The target is a DUF4258 domain-containing protein.

Target sequence: MDSPSNRSRTLSEVIPDFGFHKITIRRHAFEQMYIRRISEDDIEEIILTGKVIEQYPDDYPLPSYLICGFARARMLHVVAAFNCDAGDIIVITAYEPDDDHFVSGKTRREL

Starting minibinder sequence: MSLKEKVDLILNKAIKGELTFKEVVEKLEELAKKYSPENMKPEIDPEKMSIFIAVKNDDGDEYYHLFRKKNSKLLQ

This is the structural model for those sequences.
């Protein structure tokens, strides 16, 4: 369990490496991606190359993570849960960060 | 077993290294013959070794699975 800190790490540091992955997107998240013009390729890019910038260990039914990265020159946030036992990655939502809530898209502003 | 559970079983075997990509494609295509495209529609991209599947269970719940070989920056 990570303490709150400035250090970021990638989701790849916590996912088993079997050569393939499964990303599950429920209907609501998929609809939000469409509205925001975020593709499944964008999601994969962020998950594989982005950095975990927040963790939500109390999320139900699974702990979830806020991942920040770049896809097609867009900075994106992906919120995903990770089921270590099954190797599942479940996309909860995805969006472009805004300056009202994050400094440079990475540090949540204190309000 | 629901349609989603049948699809998950196939994909999870591949994640565990128990099925090859070709075997996953074969099993998914065989499963899809038993359903209409409205309920199960796999889309295969052999060049990326990826599968995108829209699944609609009998209860109306919809799921979208991207099953893909881990890369892409690592493959150059």
């Amino acid at each position: 369990m990570d303490s709150p800190s400035n250090r970021s790490r990638t989701l790849s540091e916590v996912i088993p490496d079997f050569g393939f992955h499964k990303i599950t997107i429920r209907r609501h998240a998929f609809e939000q991606m469409y509205i925001r013009r975020i593709s499944e390729d964008d999601i994969e890019e962020i998950i594989l190359t982005g950095k975990v910038i927040e963790q939500y260990p109390d999320d139900y039914p699974l702990p979830s993570y806020l991942i920040c990265g770049f896809a097609r020159a867009r900075m994106l946030h992906v919120v995903a849960a990770f089921n270590c036992d099954a190797g599942d990655i479940i996309v909860i939502t995805a969006y472009e960060p805004d300056d009202d809530h994050f400094v440079s898209g990475k540090t949540r502003r204190e309000l | 077993m629901s349609l989603k559970e049948k699809v998950d079983l196939i994909l999870n075997k591949a994640i565990k290294g128990e099925l090859t990509f070709k075997e996953v494609v074969e099993k998914l295509e065989e499963l899809a013959k038993k359903y209409s495209p409205e309920n199960m529609k796999p889309e295969i991209d052999p060049e990326k070794m990826s599968i995108f599947i829209a699944v609609k269970n009998d209860d109306g719940d919809e799921y979208y699975h991207l099953f893909r070989k881990k890369n892409s920056k690592l493959l150059q």

All structures here are computed, and the binding effects estimated from them have not been tested by experiment.

## Design 1: K69->F

Q: K69, on the binder's third strand, rests against target F20. What does K69->F do to predicted binding?

A: Computed binding goes down, so the starting design remains the parent sequence. F69 finds no stable partner and the binder shifts. Binder I15 and F67 reach target H21, but binder L11 and N12 leave target K22, and binder F21 leaves target F20. The bulky ring may fit only by disturbing the surrounding interface.

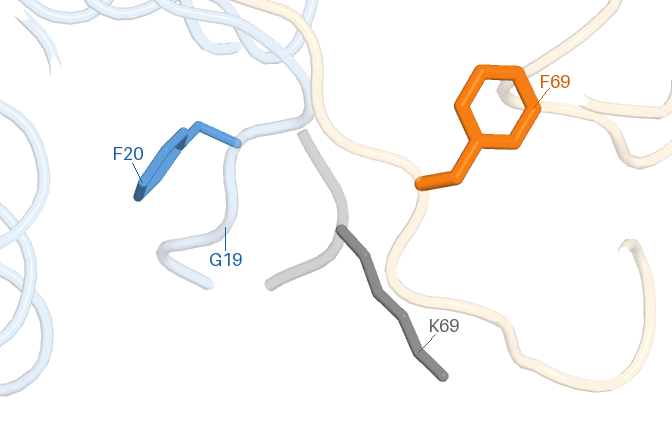
Binder K69->F near target G19 and F20, with the old side chain in gray, the new one in orange and target residues in blue. Only one of the repeated predictions is pictured each time, with dashes for its possible hydrogen bonds; some don't hold up in repeat predictions, and the text doesn't count them.

## Design 2: M49->F

Q: Binder M49, on the second strand, also touches target F20. How does M49->F fare?

A: This design is a far poorer predicted binder and is dropped. It cannot be placed reliably on the target, so no new contacts can be read. Possibly a rigid ring does not fit where flexible methionine does.

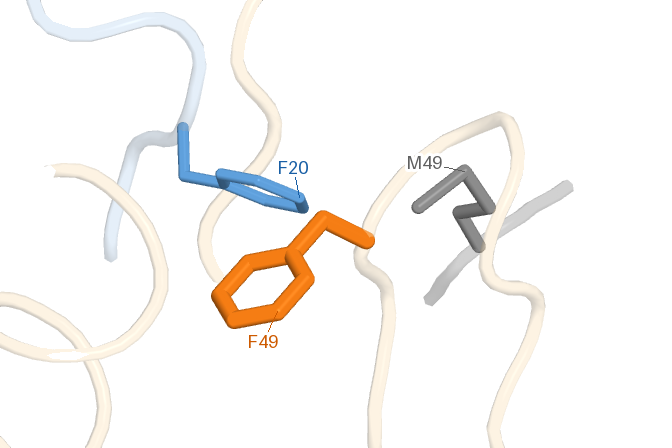
Binder M49->F, overlaid on the parent's pose, beside target F20.

## Design 3: F52->W

Q: Binder F52, on the second strand, lies against target F30 and E40. What follows from enlarging its ring with F52->W?

A: Predicted binding is about the same, and the parent sequence keeps F52. W52 holds both contacts and also reaches target I25. The site seems to have room for a larger aromatic group without rewarding it.

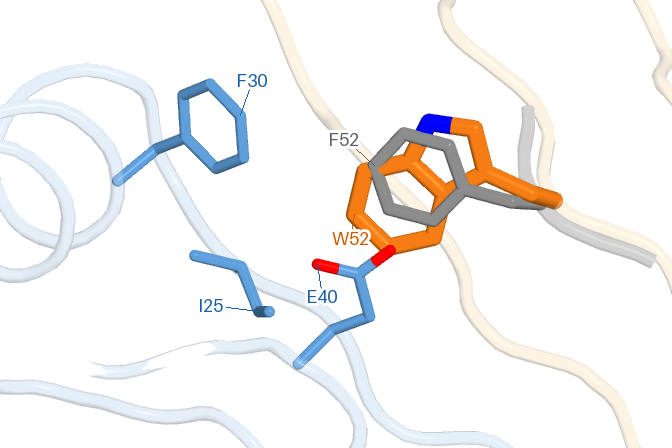
Binder F52->W with target I25, F30 and E40.

## Design 4: F52->M

Q: What if F52->M instead puts a flexible hydrophobic chain where the ring meets target F30 and E40?

A: The predicted effect is strongly negative, and F52 stays. The model gives no dependable arrangement of the complex. Since tryptophan is tolerated and methionine is not, this position probably needs a broad aromatic surface, with hydrophobicity alone being insufficient.

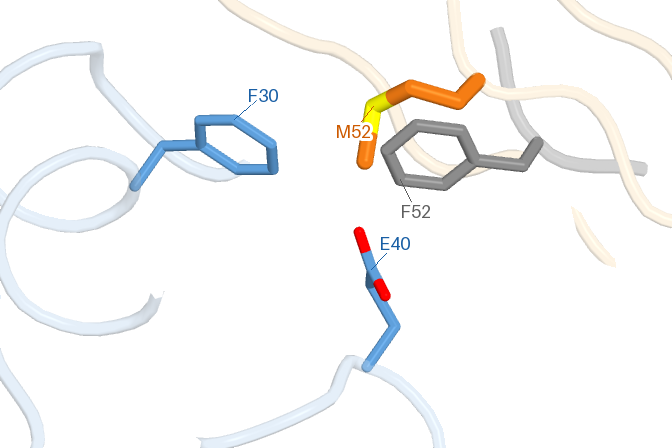
Binder F52->M with target F30 and E40.

## Design 5: K70->R

Q: Binder loop residue K70 forms a salt bridge with target D17, hydrogen-bonds to the backbone of target P16 and G19, and touches target G19, F20 and H21. Does K70->R, which keeps the charge, matter?

A: Computed binding goes up, and this design becomes the parent sequence. R70 retains the hydrogen bonds, adds one to the backbone of target I15, and lies along target S12, D17, G19 and F20, though without the salt bridge in this model. Arginine's broad guanidinium group, rich in hydrogen-bond donors, likely suits the backbone carbonyls here.

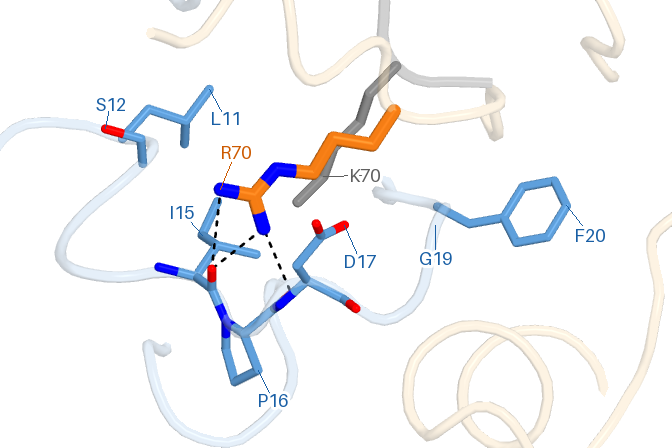
Binder K70->R among target residues including S12, I15, P16, D17, G19 and F20.

## Design 6: L11->F

Q: On the binder's first helix, L11 leans against target K22. What is the predicted effect of L11->F?

A: It is essentially neutral, so L11 is retained. F11 touches the same lysine, and binder I15 gains a contact with target G87. Either hydrophobic side chain appears able to cover the lysine's aliphatic stem.

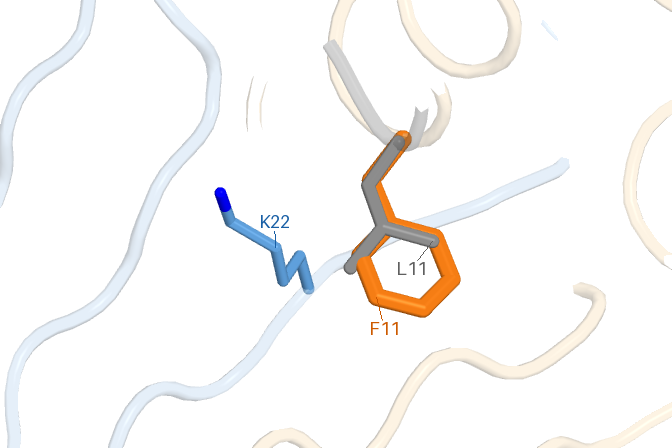
Binder L11->F beside target K22.

## Design 7: R68->L

Q: Binder R68, on the third strand, pairs its backbone with target H21 and forms salt bridges with target D41 and E44. How does R68->L compare with the parent sequence?

A: Predicted binding is much weaker, and the substitution is discarded. No trustworthy bound structure emerges. Leucine could still offer the backbone hydrogen bond, so the likely cause is the loss of a long, positive side chain facing an acidic patch.

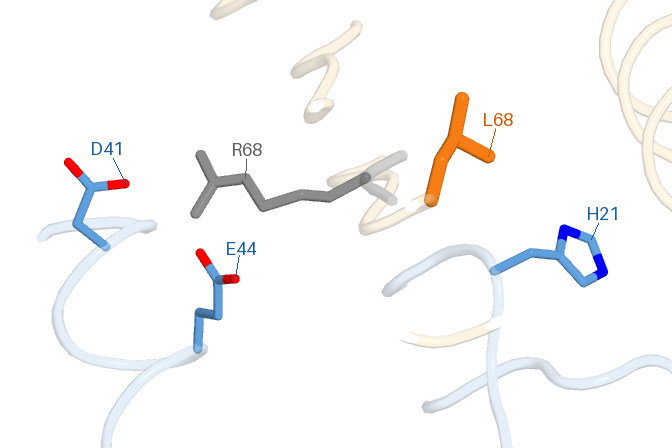
Binder R68->L with target H21, D41 and E44.

## Design 8: K16->M

Q: K16, on the binder's first helix, only grazes target F18. What happens with K16->M?

A: Computed binding hardly moves, and the parent sequence stands. M16 does settle against target F18, a reasonable pairing of methionine with an aromatic ring, but the contact may be too peripheral to matter.

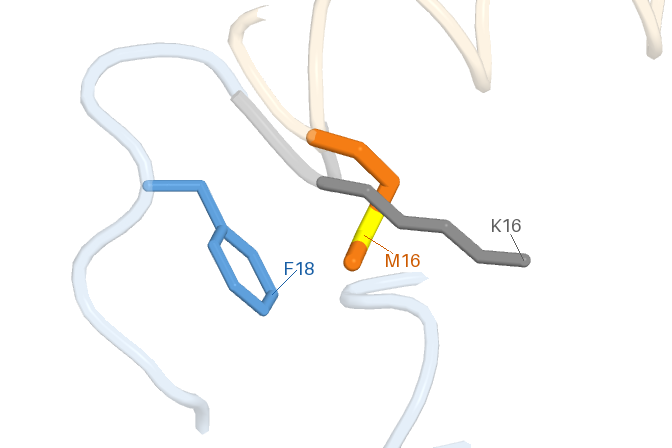
Binder K16->M beside target F18.

## Design 9: K69->P

Q: Binder K69 still sits against target F20. What is expected from K69->P?

A: The substitution is expected to hurt and is not kept. P69 still touches target F20, so that contact does not explain the result. Proline restricts the backbone and lacks an amide hydrogen, which may strain the strand between binder R68 and R70, both of which bond to the target's backbone.

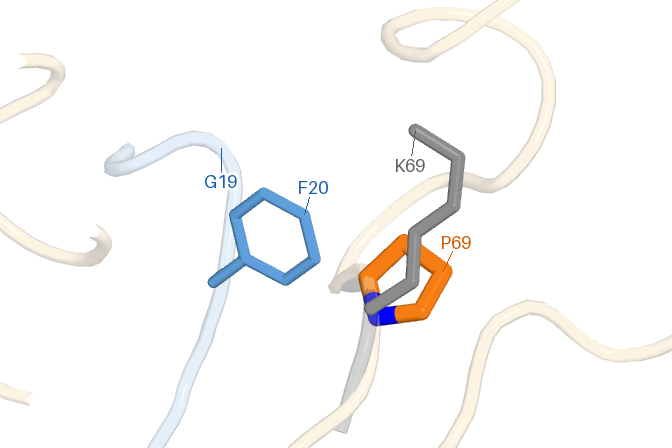
Binder K69->P with target G19 and F20.

## Design 10: L19->Q

Q: L19 lies in a binder loop and has no lasting contact with the target. Does L19->Q alter predicted binding?

A: There is no appreciable change, and L19 stays. Q19 likewise has no steady partner on the target, which probably explains why its polarity makes so little difference.

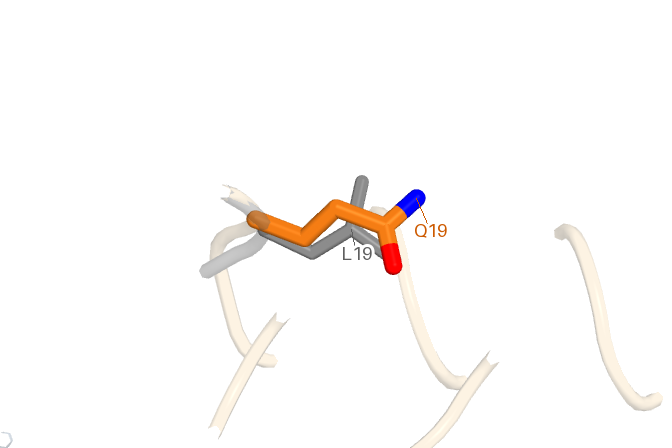
Binder L19->Q, with no target residue near enough to be drawn.

## Design 11: H65->I

Q: Binder H65, on the third strand, touches target T24 and hydrogen-bonds to it. What does H65->I do?

A: It gives a better predicted binder, and I65 joins R70 in the parent sequence. I65 lies against target K22, while binder Y63 takes up contact with target T24 and binder Y64 loses contact with target I25. Beta-branched isoleucine favors strands and can cover the lysine's stem, which may together outweigh the lost hydrogen bond.

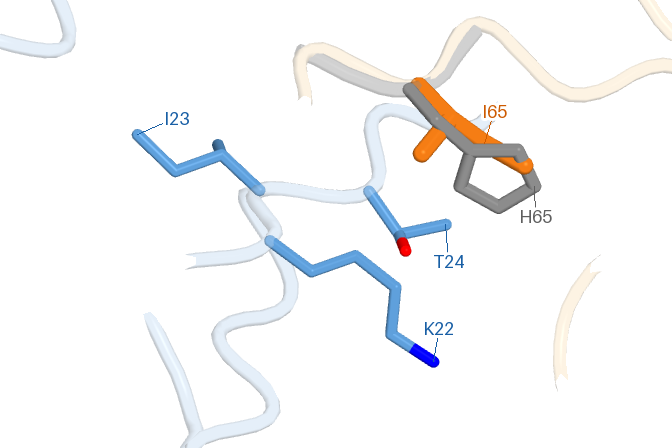
Binder H65->I with target K22, I23 and T24.

## Design 12: K48->N

Q: From a binder loop, K48 makes a salt bridge with target D41. What comes of removing its charge with K48->N?

A: Predicted binding holds level, and the parent sequence is unchanged. N48 makes no persistent contact, while binder M49 regains its starting contact with target F20. The salt bridge seems dispensable, perhaps because it is exposed to water or because the neighboring contact compensates.

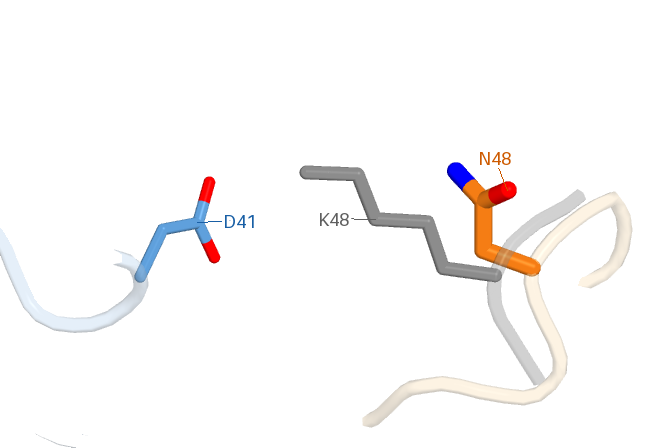
Binder K48->N beside target D41.

## Design 13: L66->Q

Q: Binder L66, on the third strand, meets target I23 through both a backbone hydrogen bond and side-chain packing. How does L66->Q fare?

A: The predicted effect is negative, so L66 remains. Q66 keeps the backbone bond but loses the packing. Binder Y63 also parts from target T24, and binder R70 loses its bond to target P16 and its contact with target F20. A polar amide is probably a poor match for the hydrophobic isoleucine.

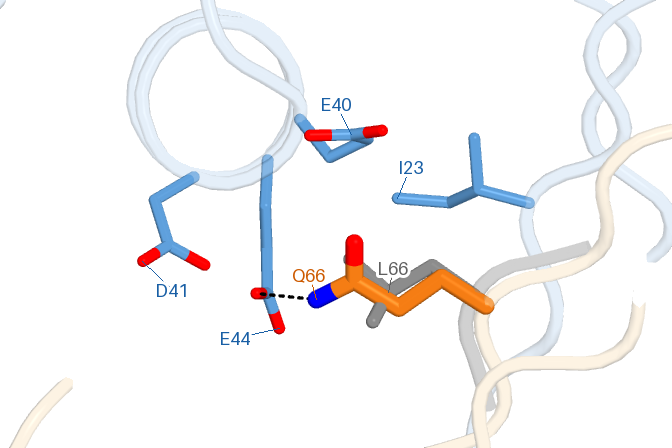
Binder L66->Q with target I23, E40, D41 and E44.

## Design 14: E62->L

Q: Binder E62, on the third strand, engages target R27 through a backbone hydrogen bond, packing and a salt bridge. What is the predicted effect of E62->L?

A: Computed binding is much as before, and E62 is retained. L62 preserves the backbone bond and the packing, while the salt bridge disappears and binder Y64 loses touch with target R27. This suggests that charge contributes little at this position.

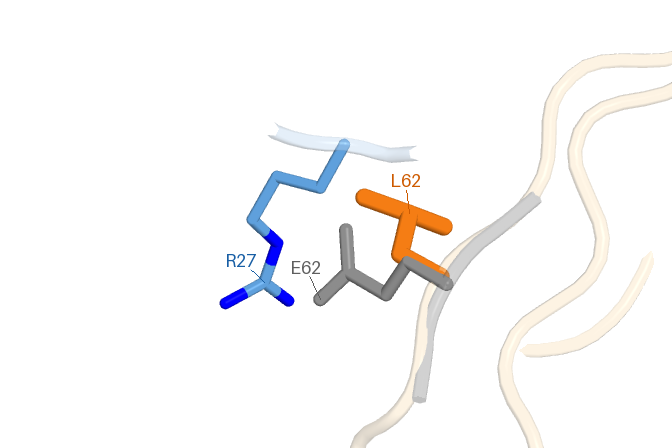
Binder E62->L beside target R27.

## Design 15: N12->E

Q: N12, on the binder's first helix, hydrogen-bonds to target K22. What does the negative charge of N12->E bring?

A: It is expected neither to help nor to hurt, and is not carried forward. E12 touches target A86 instead of pairing with the lysine, and binder K4 ends up near the like-charged target K22. Placing an opposite charge nearby does not guarantee a salt bridge.

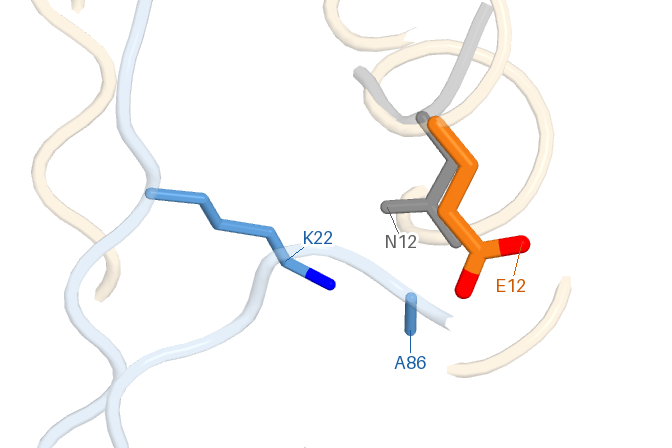
Binder N12->E with target K22 and A86.

## Design 16: E62->D

Q: E62->D shortens the binder's acidic side chain that pairs with target R27. Does the length matter?

A: Predicted binding is about equal, so the parent sequence stands. D62 keeps the backbone bond, packing and salt bridge, although binder Y63 slips off target T24. With glutamate, aspartate and leucine all comparable, the shared backbone pairing probably matters more than the side chain's identity.

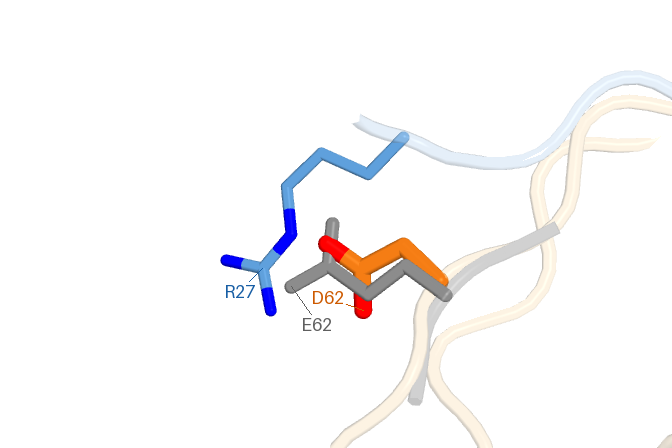
Binder E62->D beside target R27.

## Design 17: K69->I

Q: Binder K69 contacts target F20 in the current parent sequence too. What results from K69->I?

A: This is a comparable predicted binder, and K69 is kept. I69 has no stable contact. Binder I15 gains target H21 and binder F67 gains target H21 and K22, while binder F21 and F67 leave target F20 and binder R70 loses its bond to target P16.

Touching F20 from position 69 therefore seems optional. Isoleucine may suit the strand better than proline and crowd it less than phenylalanine, although those were tried in earlier parent sequences.

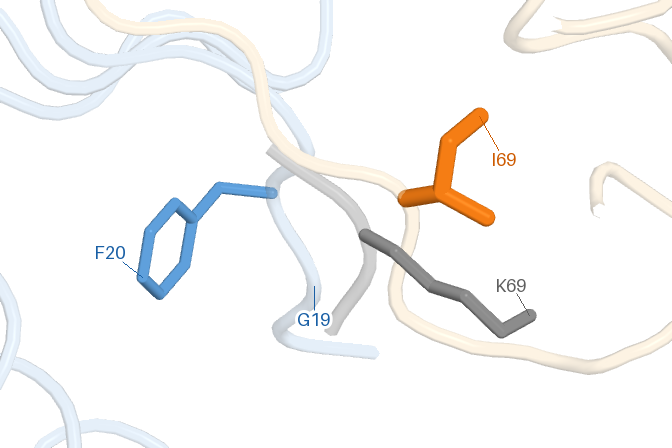
Binder K69->I with target G19 and F20.

## Design 18: Y64->K

Q: Binder Y64, on the third strand, pairs its backbone with target I25 and rests against target R27 and F30. How does Y64->K compare?

A: Predicted binding is stronger, and K64 enters the parent sequence. It keeps the backbone bond, lies along target F30 and E40, and forms a salt bridge with E40. Lysine likely suits this mixed surface by offering a hydrocarbon stem to the ring and a positive tip to the acid.

Elsewhere, binder E62 gains target F30 as binder F52 loses it, binder F67 replaces I65 against target K22, and binder K48 loses its salt bridge with target D41.

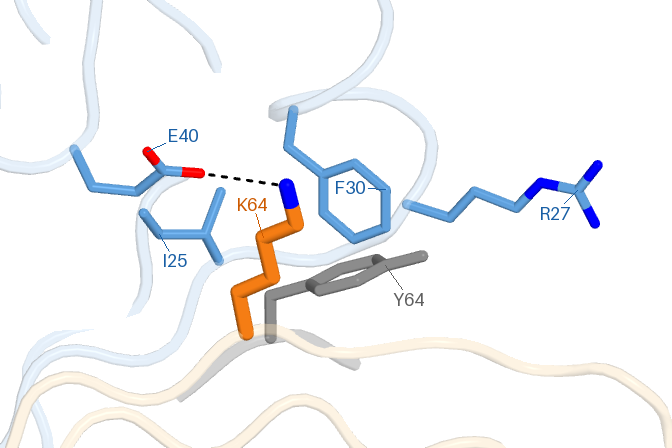
Binder Y64->K with target I25, R27, F30 and E40.

## Design 19: L66->Y

Q: Binder L66 now touches target I23 and E40, with its backbone still bonded to I23. What does L66->Y do?

A: Computed binding goes down, and L66 is kept. Y66 holds the backbone bond and packing with target I23 but trades target E40 for E44, to which it hydrogen-bonds. Binder I65 gains target K22 and binder R68 settles against target E44, whereas binder A14 leaves target F20 and binder I15 and F67 leave target K22. The larger ring may disrupt more than its new bond repays.

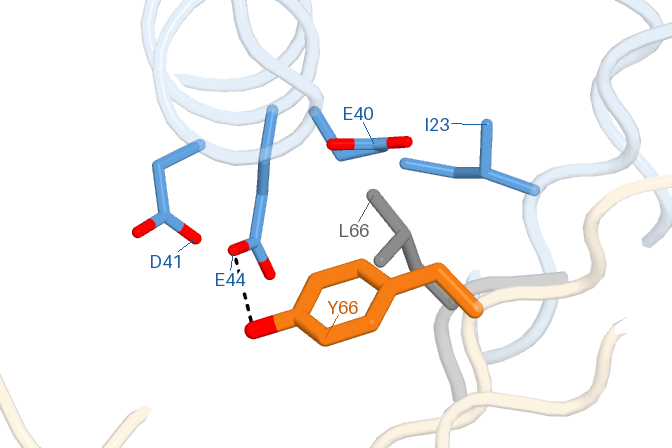
Binder L66->Y with target I23, E40, D41 and E44.

## What the predictions favor

Design 18 is the best overall. It carries K70->R, H65->I and Y64->K, and is a far better predicted binder than the starting design, with a confidently modeled interface.

Final sequence: MSLKEKVDLILNKAIKGELTFKEVVEKLEELAKKYSPENMKPEIDPEKMSIFIAVKNDDGDEYKILFRKRNSKLLQ

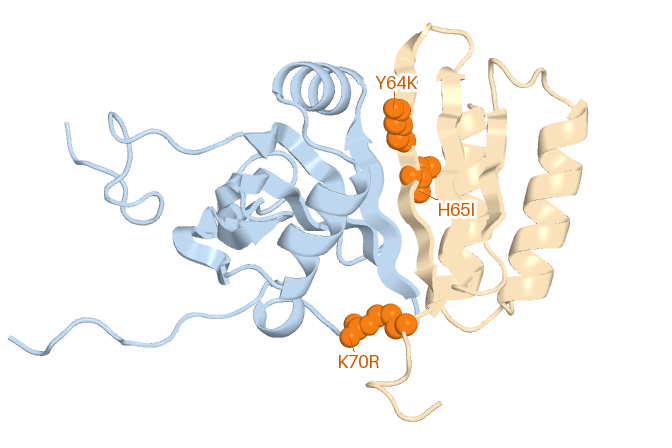
The final complex, with the target in pale blue, the binder in pale orange and side chains that differ from the start as orange spheres.

The predictions favor a binder that lays a strand alongside the target's own. The backbones of binder positions 62, 64, 66, 68 and 70 hydrogen-bond to target R27, I25, I23, H21 and G19, respectively. Along this stretch, long positive side chains are favored opposite acidic residues: binder K64 at target E40, R68 at target E44, and R70 at target D17, with which it forms a salt bridge in the final model.

Among hydrophobic residues, the binder does best with leucine at 66 against target I23, strand-favoring isoleucine at 65, an aromatic ring at 52 and flexible methionine at 49. Positions 65 and 49 make no steady target contact in the final model, so their role may be to support the binder's shape. Binder A14, F21, F67 and K69 surround target F20, while binder D8, L11, N12, I15 and F67 engage target K22. Binder positions 11, 12, 16, 19, 48 and 62 tolerate the substitutions tried, without predicted gain.

The predictions argue most strongly against replacing binder R68 with leucine, removing the ring at 52 or introducing one at 49. They also disfavor a polar or bulky side chain at 66, and phenylalanine or proline at 69.